Reshaping a minibinder against a bacterial mRNA interferase

The surface this binder covers on its target, a bacterial mRNA interferase, runs from a patch of strands, across loops rich in hydrophobic side chains, to the end of a helix. The 68-residue binder meets it with its N-terminal loop and its first and third helices. Every structure and change in binding here comes from a computational model judging predicted interfaces, and none is measured.

Target sequence: MMAYPKKGEIYLVNFDPTVGHEVKKKRPAVIISNDIHNQFSPLVTVAPLSSNINKVYPFEVYIPKESAGLNENSKIMIIQLRSIDKKKLINKIGNIEDQEIINKINKMISEHFGL

Starting binder: SDFFEVSLETFQTLLNLYKPYMTGKQVRRFRRLLREYAEAENDEEKREATQEDIFEILAEVIAAKRAQ

Predicted structure:
């Protein structure tokens, strides 16, 4: 079985789309594409996380650090989805196993796309 | 430092998706903020503030839609 990034796993990601003078920071992101796609495509779809939880908008998902093995309580910024090359995934830093949180993520993705 | 910008294309898509649930005033304000956002491409502080203003409109519209 070849290792591949799985839905719900959280990676540190290089979001810099090109090598240029404007540098984007590395940022945690959760894999939200399905595992069939994740196994066979060079691309995965991710949603970035932020530890700035003073505001959690209704289109964002709050993640307690304990629920994902993270160092900080975080939020998932669903409307900032990115399709990225797997090579941009630096290392796994967590995984969301809480089904209630997974269900909320799926609901927010559906709402984002008007489904 | 924690700012992660939404692309202009994504904001345009969200306007189109949520416009049926917006007042005319909200639509006009959203469009004005998009112009300001595009014009601020090299000013991270202004882009962040403008993005937050757009998020506030979206939050209002989504909250109202969910209450229906």
């Amino acid at each position: 079985m070849m290792a591949y990034p799985k839905k719900g796993e959280i990676y540190l990601v290089n979001f810099d789309p090109t090598v240029g003078h404007e540098v984007k920071k590395k940022r945690p992101a959760v894999i939200i594409s399905n595992d069939i796609h994740n196994q066979f495509s060079p691309l995965v779809t991710v949603a970035p996380l932020s530890s700035n939880i003073n505001k959690v908008y209704p289109f964002e998902v709050y993640i307690p650090k304990e629920s994902a093995g993270l160092n900080e309580n975080s939020k998932i910024m669903i409307i900032q989805l990115r399709s990225i090359d797997k090579k941009k995934l630096i290392n796994k830093i967590g995984n969301i196993e809480d089904q209630e949180i997974i269900n909320k993520i799926n609901k927010m993705i559906s709402e984002h796309f008007g489904l | 430092s924690d700012f992660f910008e939404v692309s202009l294309e994504t904001f345009q898509t969200l306007l189109n998706l949520y416009k049926p649930y917006m007042t005319g005033k909200q639509v006009r304000r959203f469009r004005r903020l998009l112009r300001e956002y595009a014009e601020a491409e090299n000013d991270e502080e202004k882009r962040e503030a403008t993005q937050e203003d757009i998020f506030e409109i979206l939050a209002e519209v989504i909250a109202a839609k969910r209450a229906q």

Each trial alters the parent sequence, meaning the best design so far, and is compared with it.

Trial 1 puts tyrosine in place of binder Phe4 and serine in place of Arg66, and ranks far worse. Phe4, in the loop, normally nestles among target Phe15, Arg27, Pro48, Met77, Gln80 and Arg82, while Arg66, in the third helix, forms a salt bridge with target Glu111. The variant cannot be placed reliably, and the two effects cannot be separated.

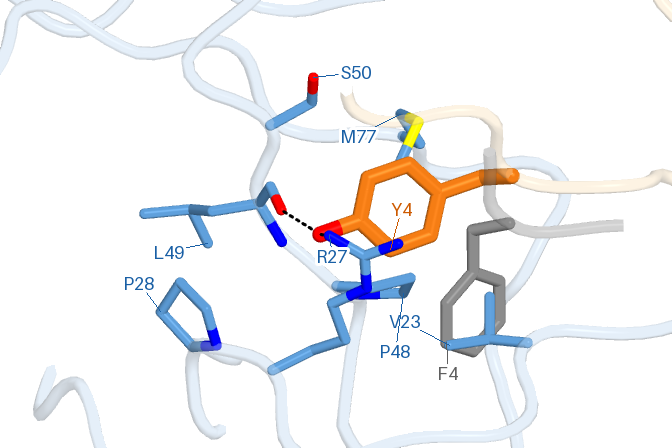
Tyrosine in place of Phe4 near target Arg27, Pro48 and Met77, with the old side chain gray, the new one orange and target residues blue. Throughout, dashed lines are the polar contacts of just the one model drawn; a bond that most other predictions lack is treated as absent in the text.

With phenylalanine in place of binder Leu15, trial 2 leaves predicted binding essentially unchanged. Neither side chain keeps contact with the target from this first-helix position, and the parent sequence stays.

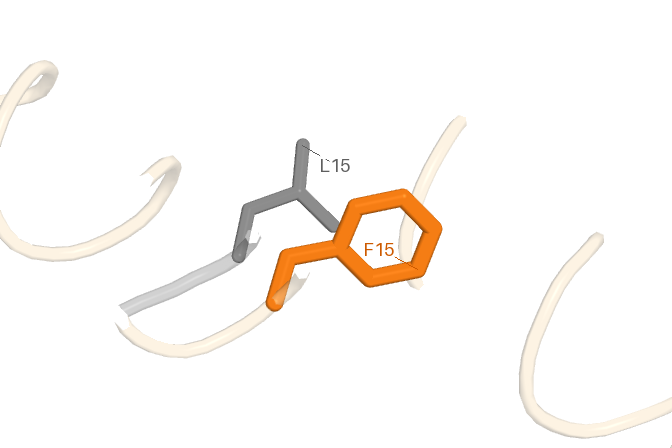
Phenylalanine in place of Leu15, with no target residue close enough to draw.

Trial 3, leucine in place of binder Phe55 and phenylalanine in place of Glu56, is predicted to impair binding. From the third helix, the original ring rests against target Tyr57, Phe59 and Ile79, while the glutamate pairs with target Lys55 and hydrogen-bonds to Tyr57. The new arrangement is uncertain, but losing either the ring or the charge could matter.

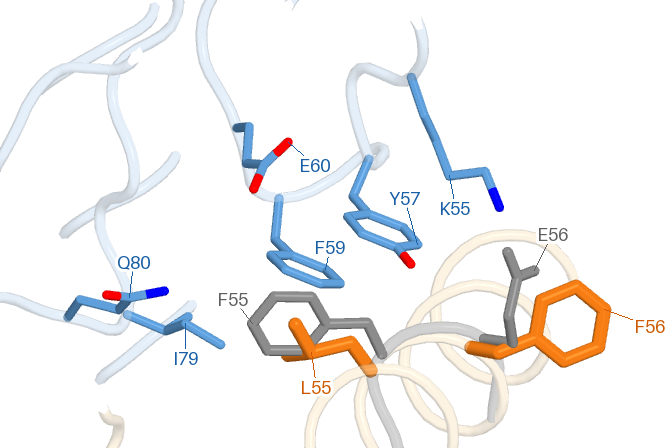
Leucine in place of Phe55 and phenylalanine in place of Glu56, near target Lys55, Tyr57 and Phe59.

Alanine in place of binder Ser1 and tyrosine in place of Phe4 make trial 4 a poorer predicted binder. Ser1 only grazes target Lys25, which makes the closely surrounded Phe4 the likelier source, though no dependable structure shows this.

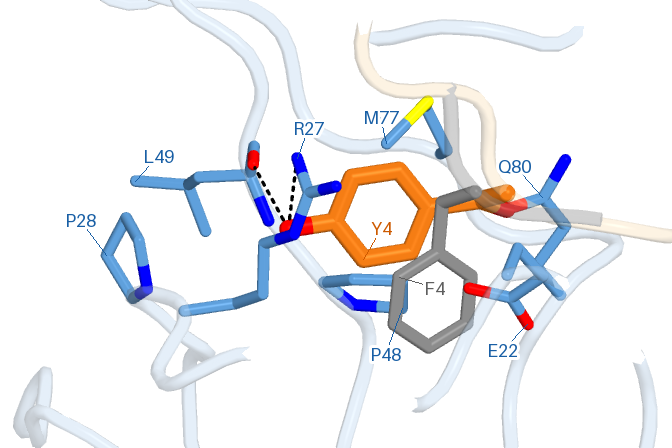
Tyrosine in place of Phe4, beside target Arg27, Met77 and Gln80.

Trial 5 has tryptophan in place of binder Phe4 and is predicted to bind more weakly. Its position on the target is unresolved. The double ring may be too bulky for the space between target Pro48 and Met77.

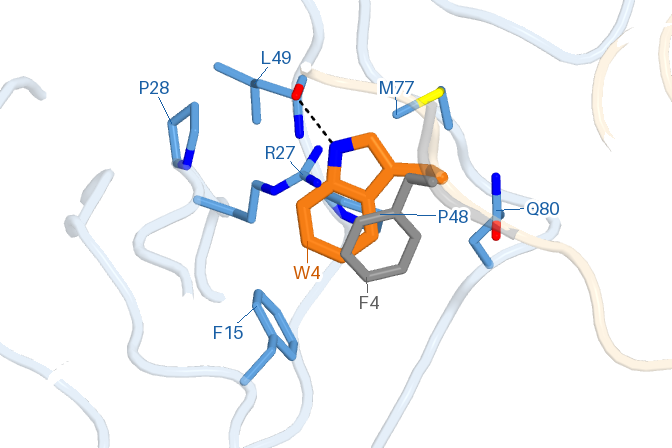
Tryptophan in place of Phe4, among target Phe15, Pro48 and Met77.

Aspartate in place of binder Phe4, in trial 6, ranks worse. Again no trustworthy complex emerges. Target Arg27 and Arg82 offer positive charge nearby, but a short acid presumably cannot make up for the ring's broad nonpolar surface.

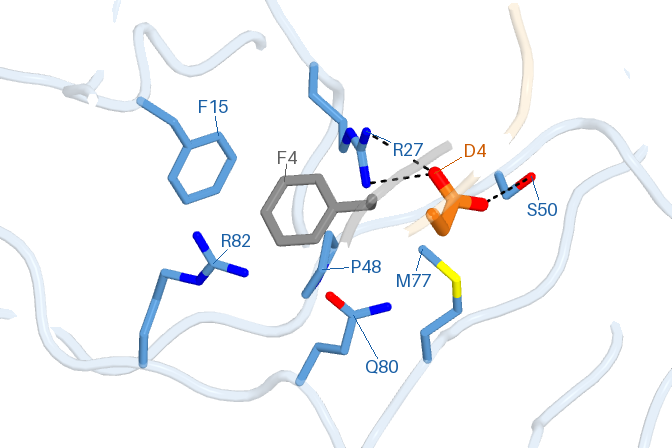
Aspartate in place of Phe4, near target Phe15, Arg27 and Arg82.

Trial 7 combines leucine in place of binder Asp2 with valine in place of Phe4, giving a far poorer predicted binder. Leucine cannot reproduce the aspartate's salt bridge to target Arg27 or its hydrogen bond to Ser50, and valine has less reach than phenylalanine. Either may contribute, but the variant's placement is too doubtful to tell.

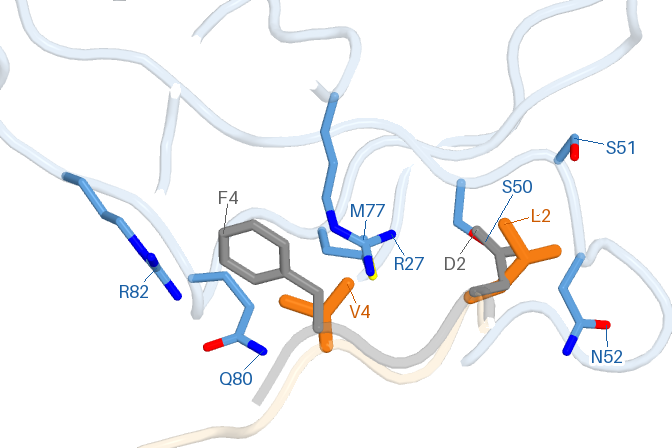
Leucine in place of Asp2 and valine in place of Phe4, near target Arg27, Ser50 and Met77.

In trial 8, leucine in place of binder Ala63 is predicted to improve binding. Alanine has no lasting contact from this third-helix site, whereas leucine reaches target Pro58, whose nonpolar ring plausibly suits it. Meanwhile, binder Ile62 loses touch with that proline, and binder Ser1 gains a backbone hydrogen bond to target Arg27. Leu63 joins the parent sequence.

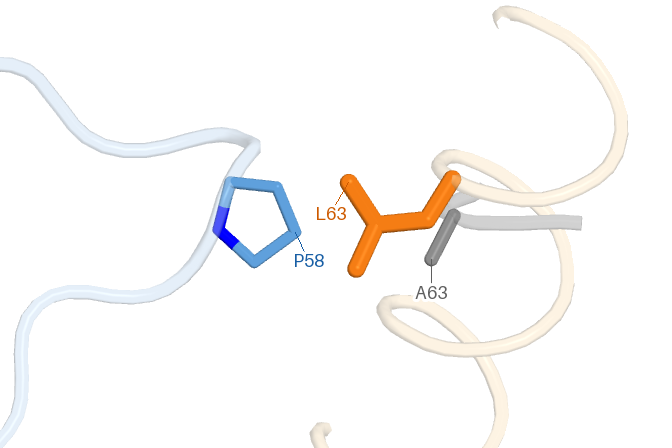
Leucine in place of Ala63, beside target Pro58.

Trial 9 puts methionine in place of binder Ser7 and tyrosine in place of Phe55, and ranks far worse. Ser7, in the loop, has no regular partner, while Phe55 lies against target Tyr57, Phe59 and Ile79. An added hydroxyl could disturb that patch, but the modelled complex is too uncertain to assign a cause.

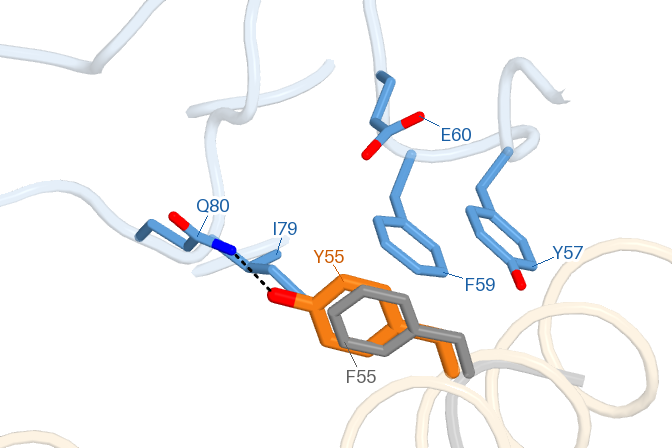
Tyrosine in place of Phe55, near target Tyr57, Phe59 and Ile79.

Tyrosine in place of binder Phe4, alone in trial 10, is predicted to impair binding. The residue keeps its backbone hydrogen bond to target Gln80 and most of its neighbours, but loses target Arg82. Even an extra hydroxyl seems to upset the fit.

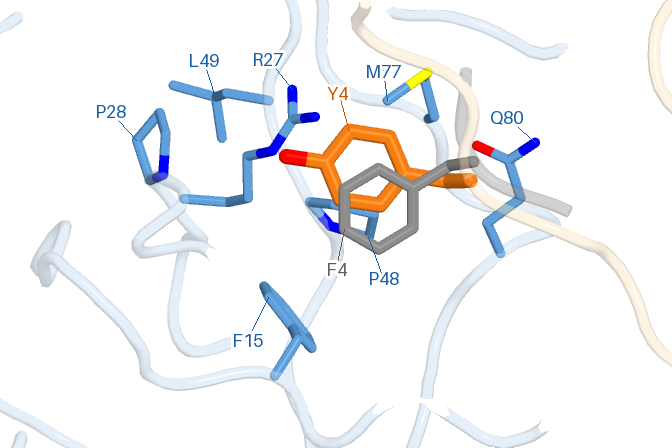
Tyrosine in place of Phe4, among target Phe15, Pro48 and Gln80.

Trial 11, with valine in place of binder Phe55, is predicted to bind much more weakly. Valine still meets target Tyr57 and Phe59 but falls short of Ile79, suggesting that the full ring is needed to span this patch. Binder Asp2 also loses its hydrogen bond to target Ser50.

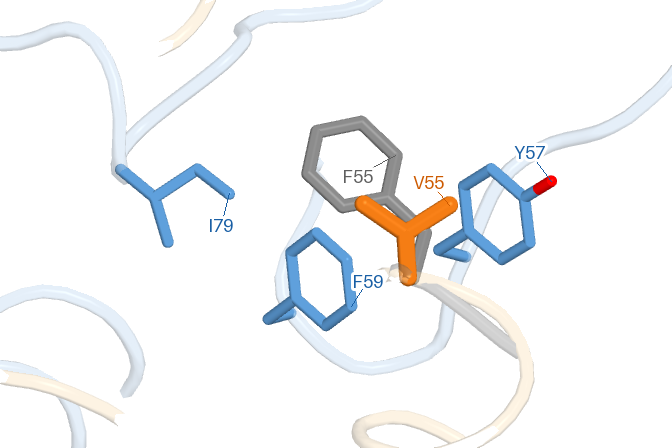
Valine in place of Phe55, near target Tyr57, Phe59 and Ile79.

Isoleucine in place of binder Leu17 ranks worse in trial 12. Leucine, in the first helix, lies against target Gly114, whereas isoleucine merely brushes target His112. The two are the same size, so the difference probably lies in where they branch.

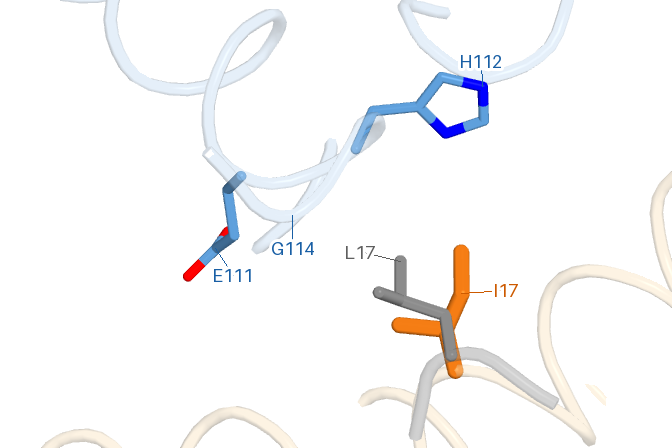
Isoleucine in place of Leu17, near target His112 and Gly114.

Trial 13 puts tyrosine in place of both binder Phe3 and Phe55, yielding a poorer predicted binder. Tyr55 keeps the ring's contacts and adds a hydrogen bond to target Gln80. Binder Tyr3 gains a backbone hydrogen bond to target Arg27 as Ser1 loses its own. These contacts do not readily explain the decline.

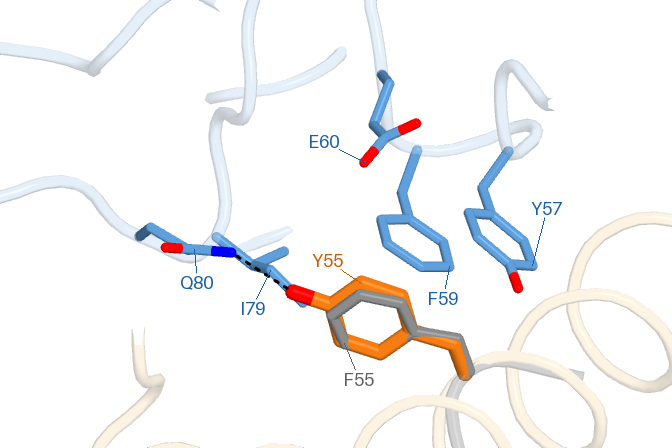
Tyrosine in place of Phe55, beside target Tyr57, Phe59 and Gln80.

With phenylalanine in place of binder Tyr18, trial 14 ranks far worse. This first-helix tyrosine only skims target Glu111, yet without its hydroxyl the binder has no reliable placement. So light a contact does not account for the result, and a role in the binder's own structure is only a guess.

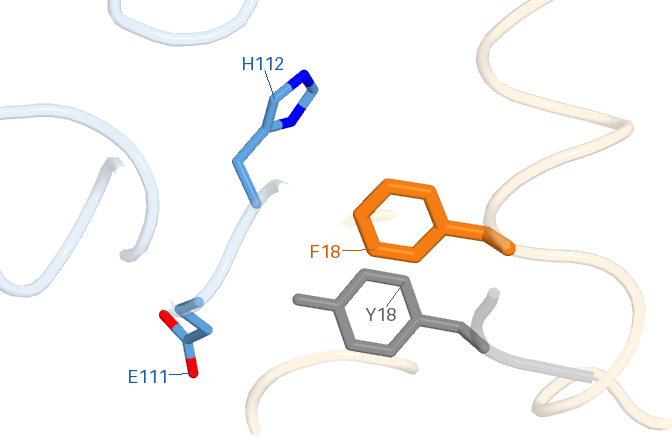
Phenylalanine in place of Tyr18, near target Glu111 and His112.

Trial 15 combines tyrosine in place of binder Phe3 with histidine in place of Thr13, and is predicted to bind much more tightly. Threonine has no consistent contact from the first helix, but histidine hydrogen-bonds to the backbone of target His112 and leans against Phe113. A polar ring suits a helix end that offers both backbone groups and an aromatic neighbour. Binder position 3 only grazes target Arg27 either way, so the contacts point toward His13, although neither replacement is tested alone. Both enter the parent sequence.

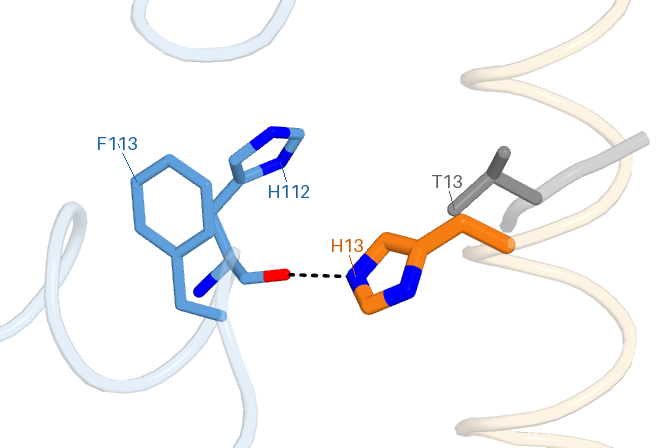
Histidine in place of Thr13, beside target His112 and Phe113.

Phenylalanine in place of binder His13 and lysine in place of Leu63 make trial 16 a far poorer predicted binder. Phenylalanine touches target His112 but loses the hydrogen bond and the contact with Phe113, while lysine still reaches target Pro58. The binder's loop also gives up interactions with target Ser50, Ile79 and Arg82, so the cost may be spread widely.

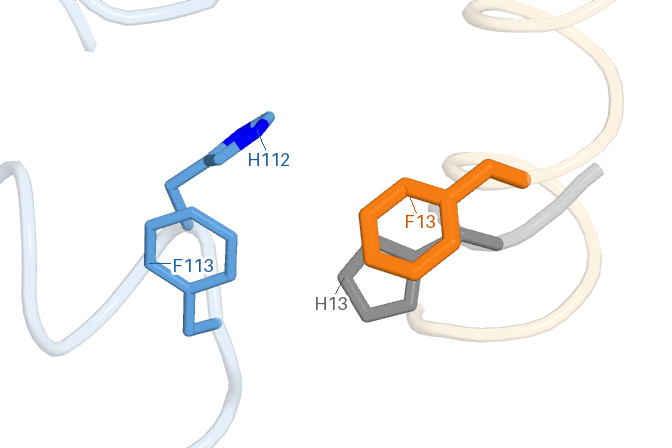
Phenylalanine in place of His13, beside target His112 and Phe113.

Trial 17, lysine in place of both binder Leu14 and Arg66, ranks worse. Lys14 keeps leucine's contact with target His112, adds hydrogen bonds to it and reaches target Ile79. Lys66, however, loses arginine's salt bridge to target Glu111 and its hydrogen bond to the Pro58 backbone. Those losses may outweigh the gains, or a charge at binder position 14 may itself be costly.

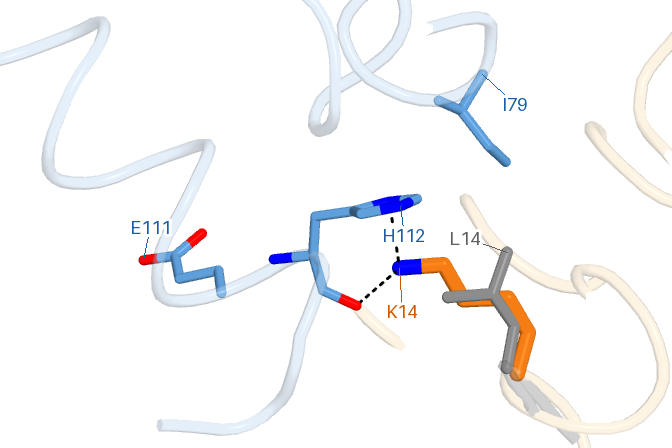
Lysine in place of Leu14, near target Ile79, Glu111 and His112.

In trial 18, asparagine in place of binder Tyr18 and phenylalanine in place of Ala59 are predicted to impair binding severely. Alanine sits against target Pro58, where a large ring may not fit, and Tyr18 has already shown its sensitivity. Without a credible complex, both explanations remain open.

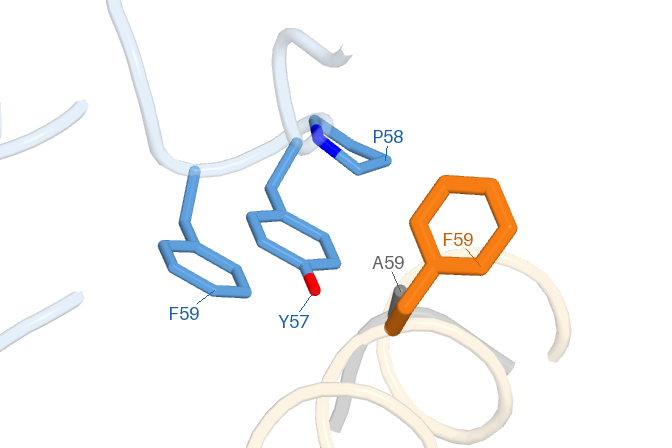
Phenylalanine in place of Ala59, near target Tyr57, Pro58 and Phe59.

Trial 19 puts leucine in place of both binder Thr10 and Glu56, and ranks far worse. Position 10 stays in faint contact with target Ile79 and His112. Leu56 forfeits the salt bridge to target Lys55 and the hydrogen bond to Tyr57, a plausible cost of removing the acid. The binder's loop contacts also shift, with losses at Asp2, Glu5 and Val6 and a gain at Phe4.

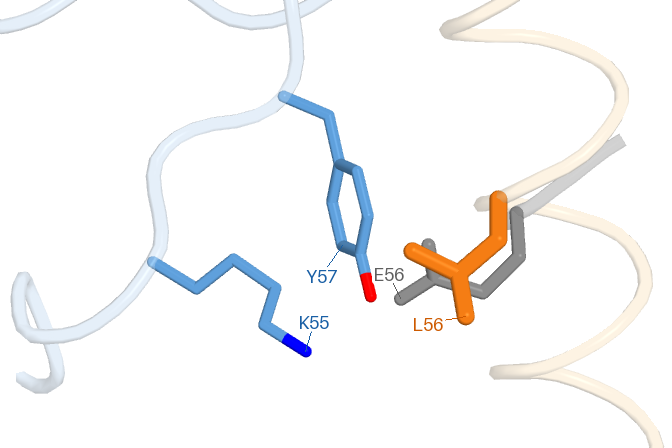
Leucine in place of Glu56, beside target Lys55 and Tyr57.

The best design overall comes from trial 15. It carries Tyr3, His13 and Leu63, has a confidently predicted interface and ranks far better than the start.

Final binder: SDYFEVSLETFQHLLNLYKPYMTGKQVRRFRRLLREYAEAENDEEKREATQEDIFEILAEVILAKRAQ

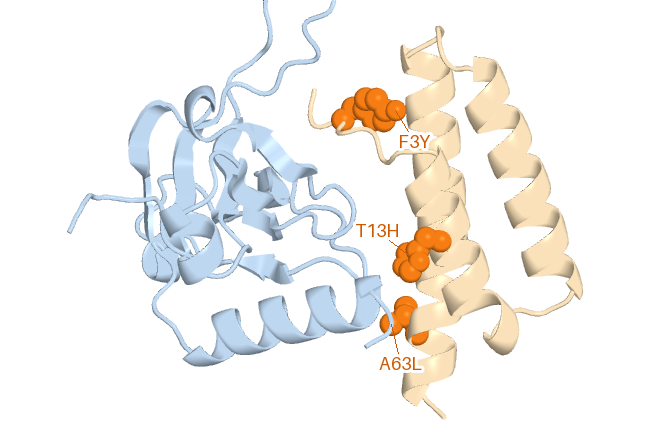
The whole final complex, with the target pale blue, the binder pale orange and its Tyr3, His13 and Leu63 side chains as orange spheres.

The predictions favor a binder anchored by phenylalanines, one at position 4 among target Phe15, Pro48 and Met77, and one at position 55 spanning target Tyr57, Phe59 and Ile79. They favor leucine at 63 against target Pro58, leucine at 17 against target Gly114, and histidine at 13, introduced together with Tyr3, beside target His112 and Phe113.

Around these, the preferred design keeps polar partners: Asp2 for target Ser50, Glu56 for target Lys55 and Arg66 for target Glu111, although each is altered only in paired replacements. The predictions argue against resizing either anchor ring or adding a hydroxyl to it, against replacing binder Tyr18 and, less certainly, against bulk at binder Ala59. On this surface, extra hydrogen bonds alone do not make a better predicted binder.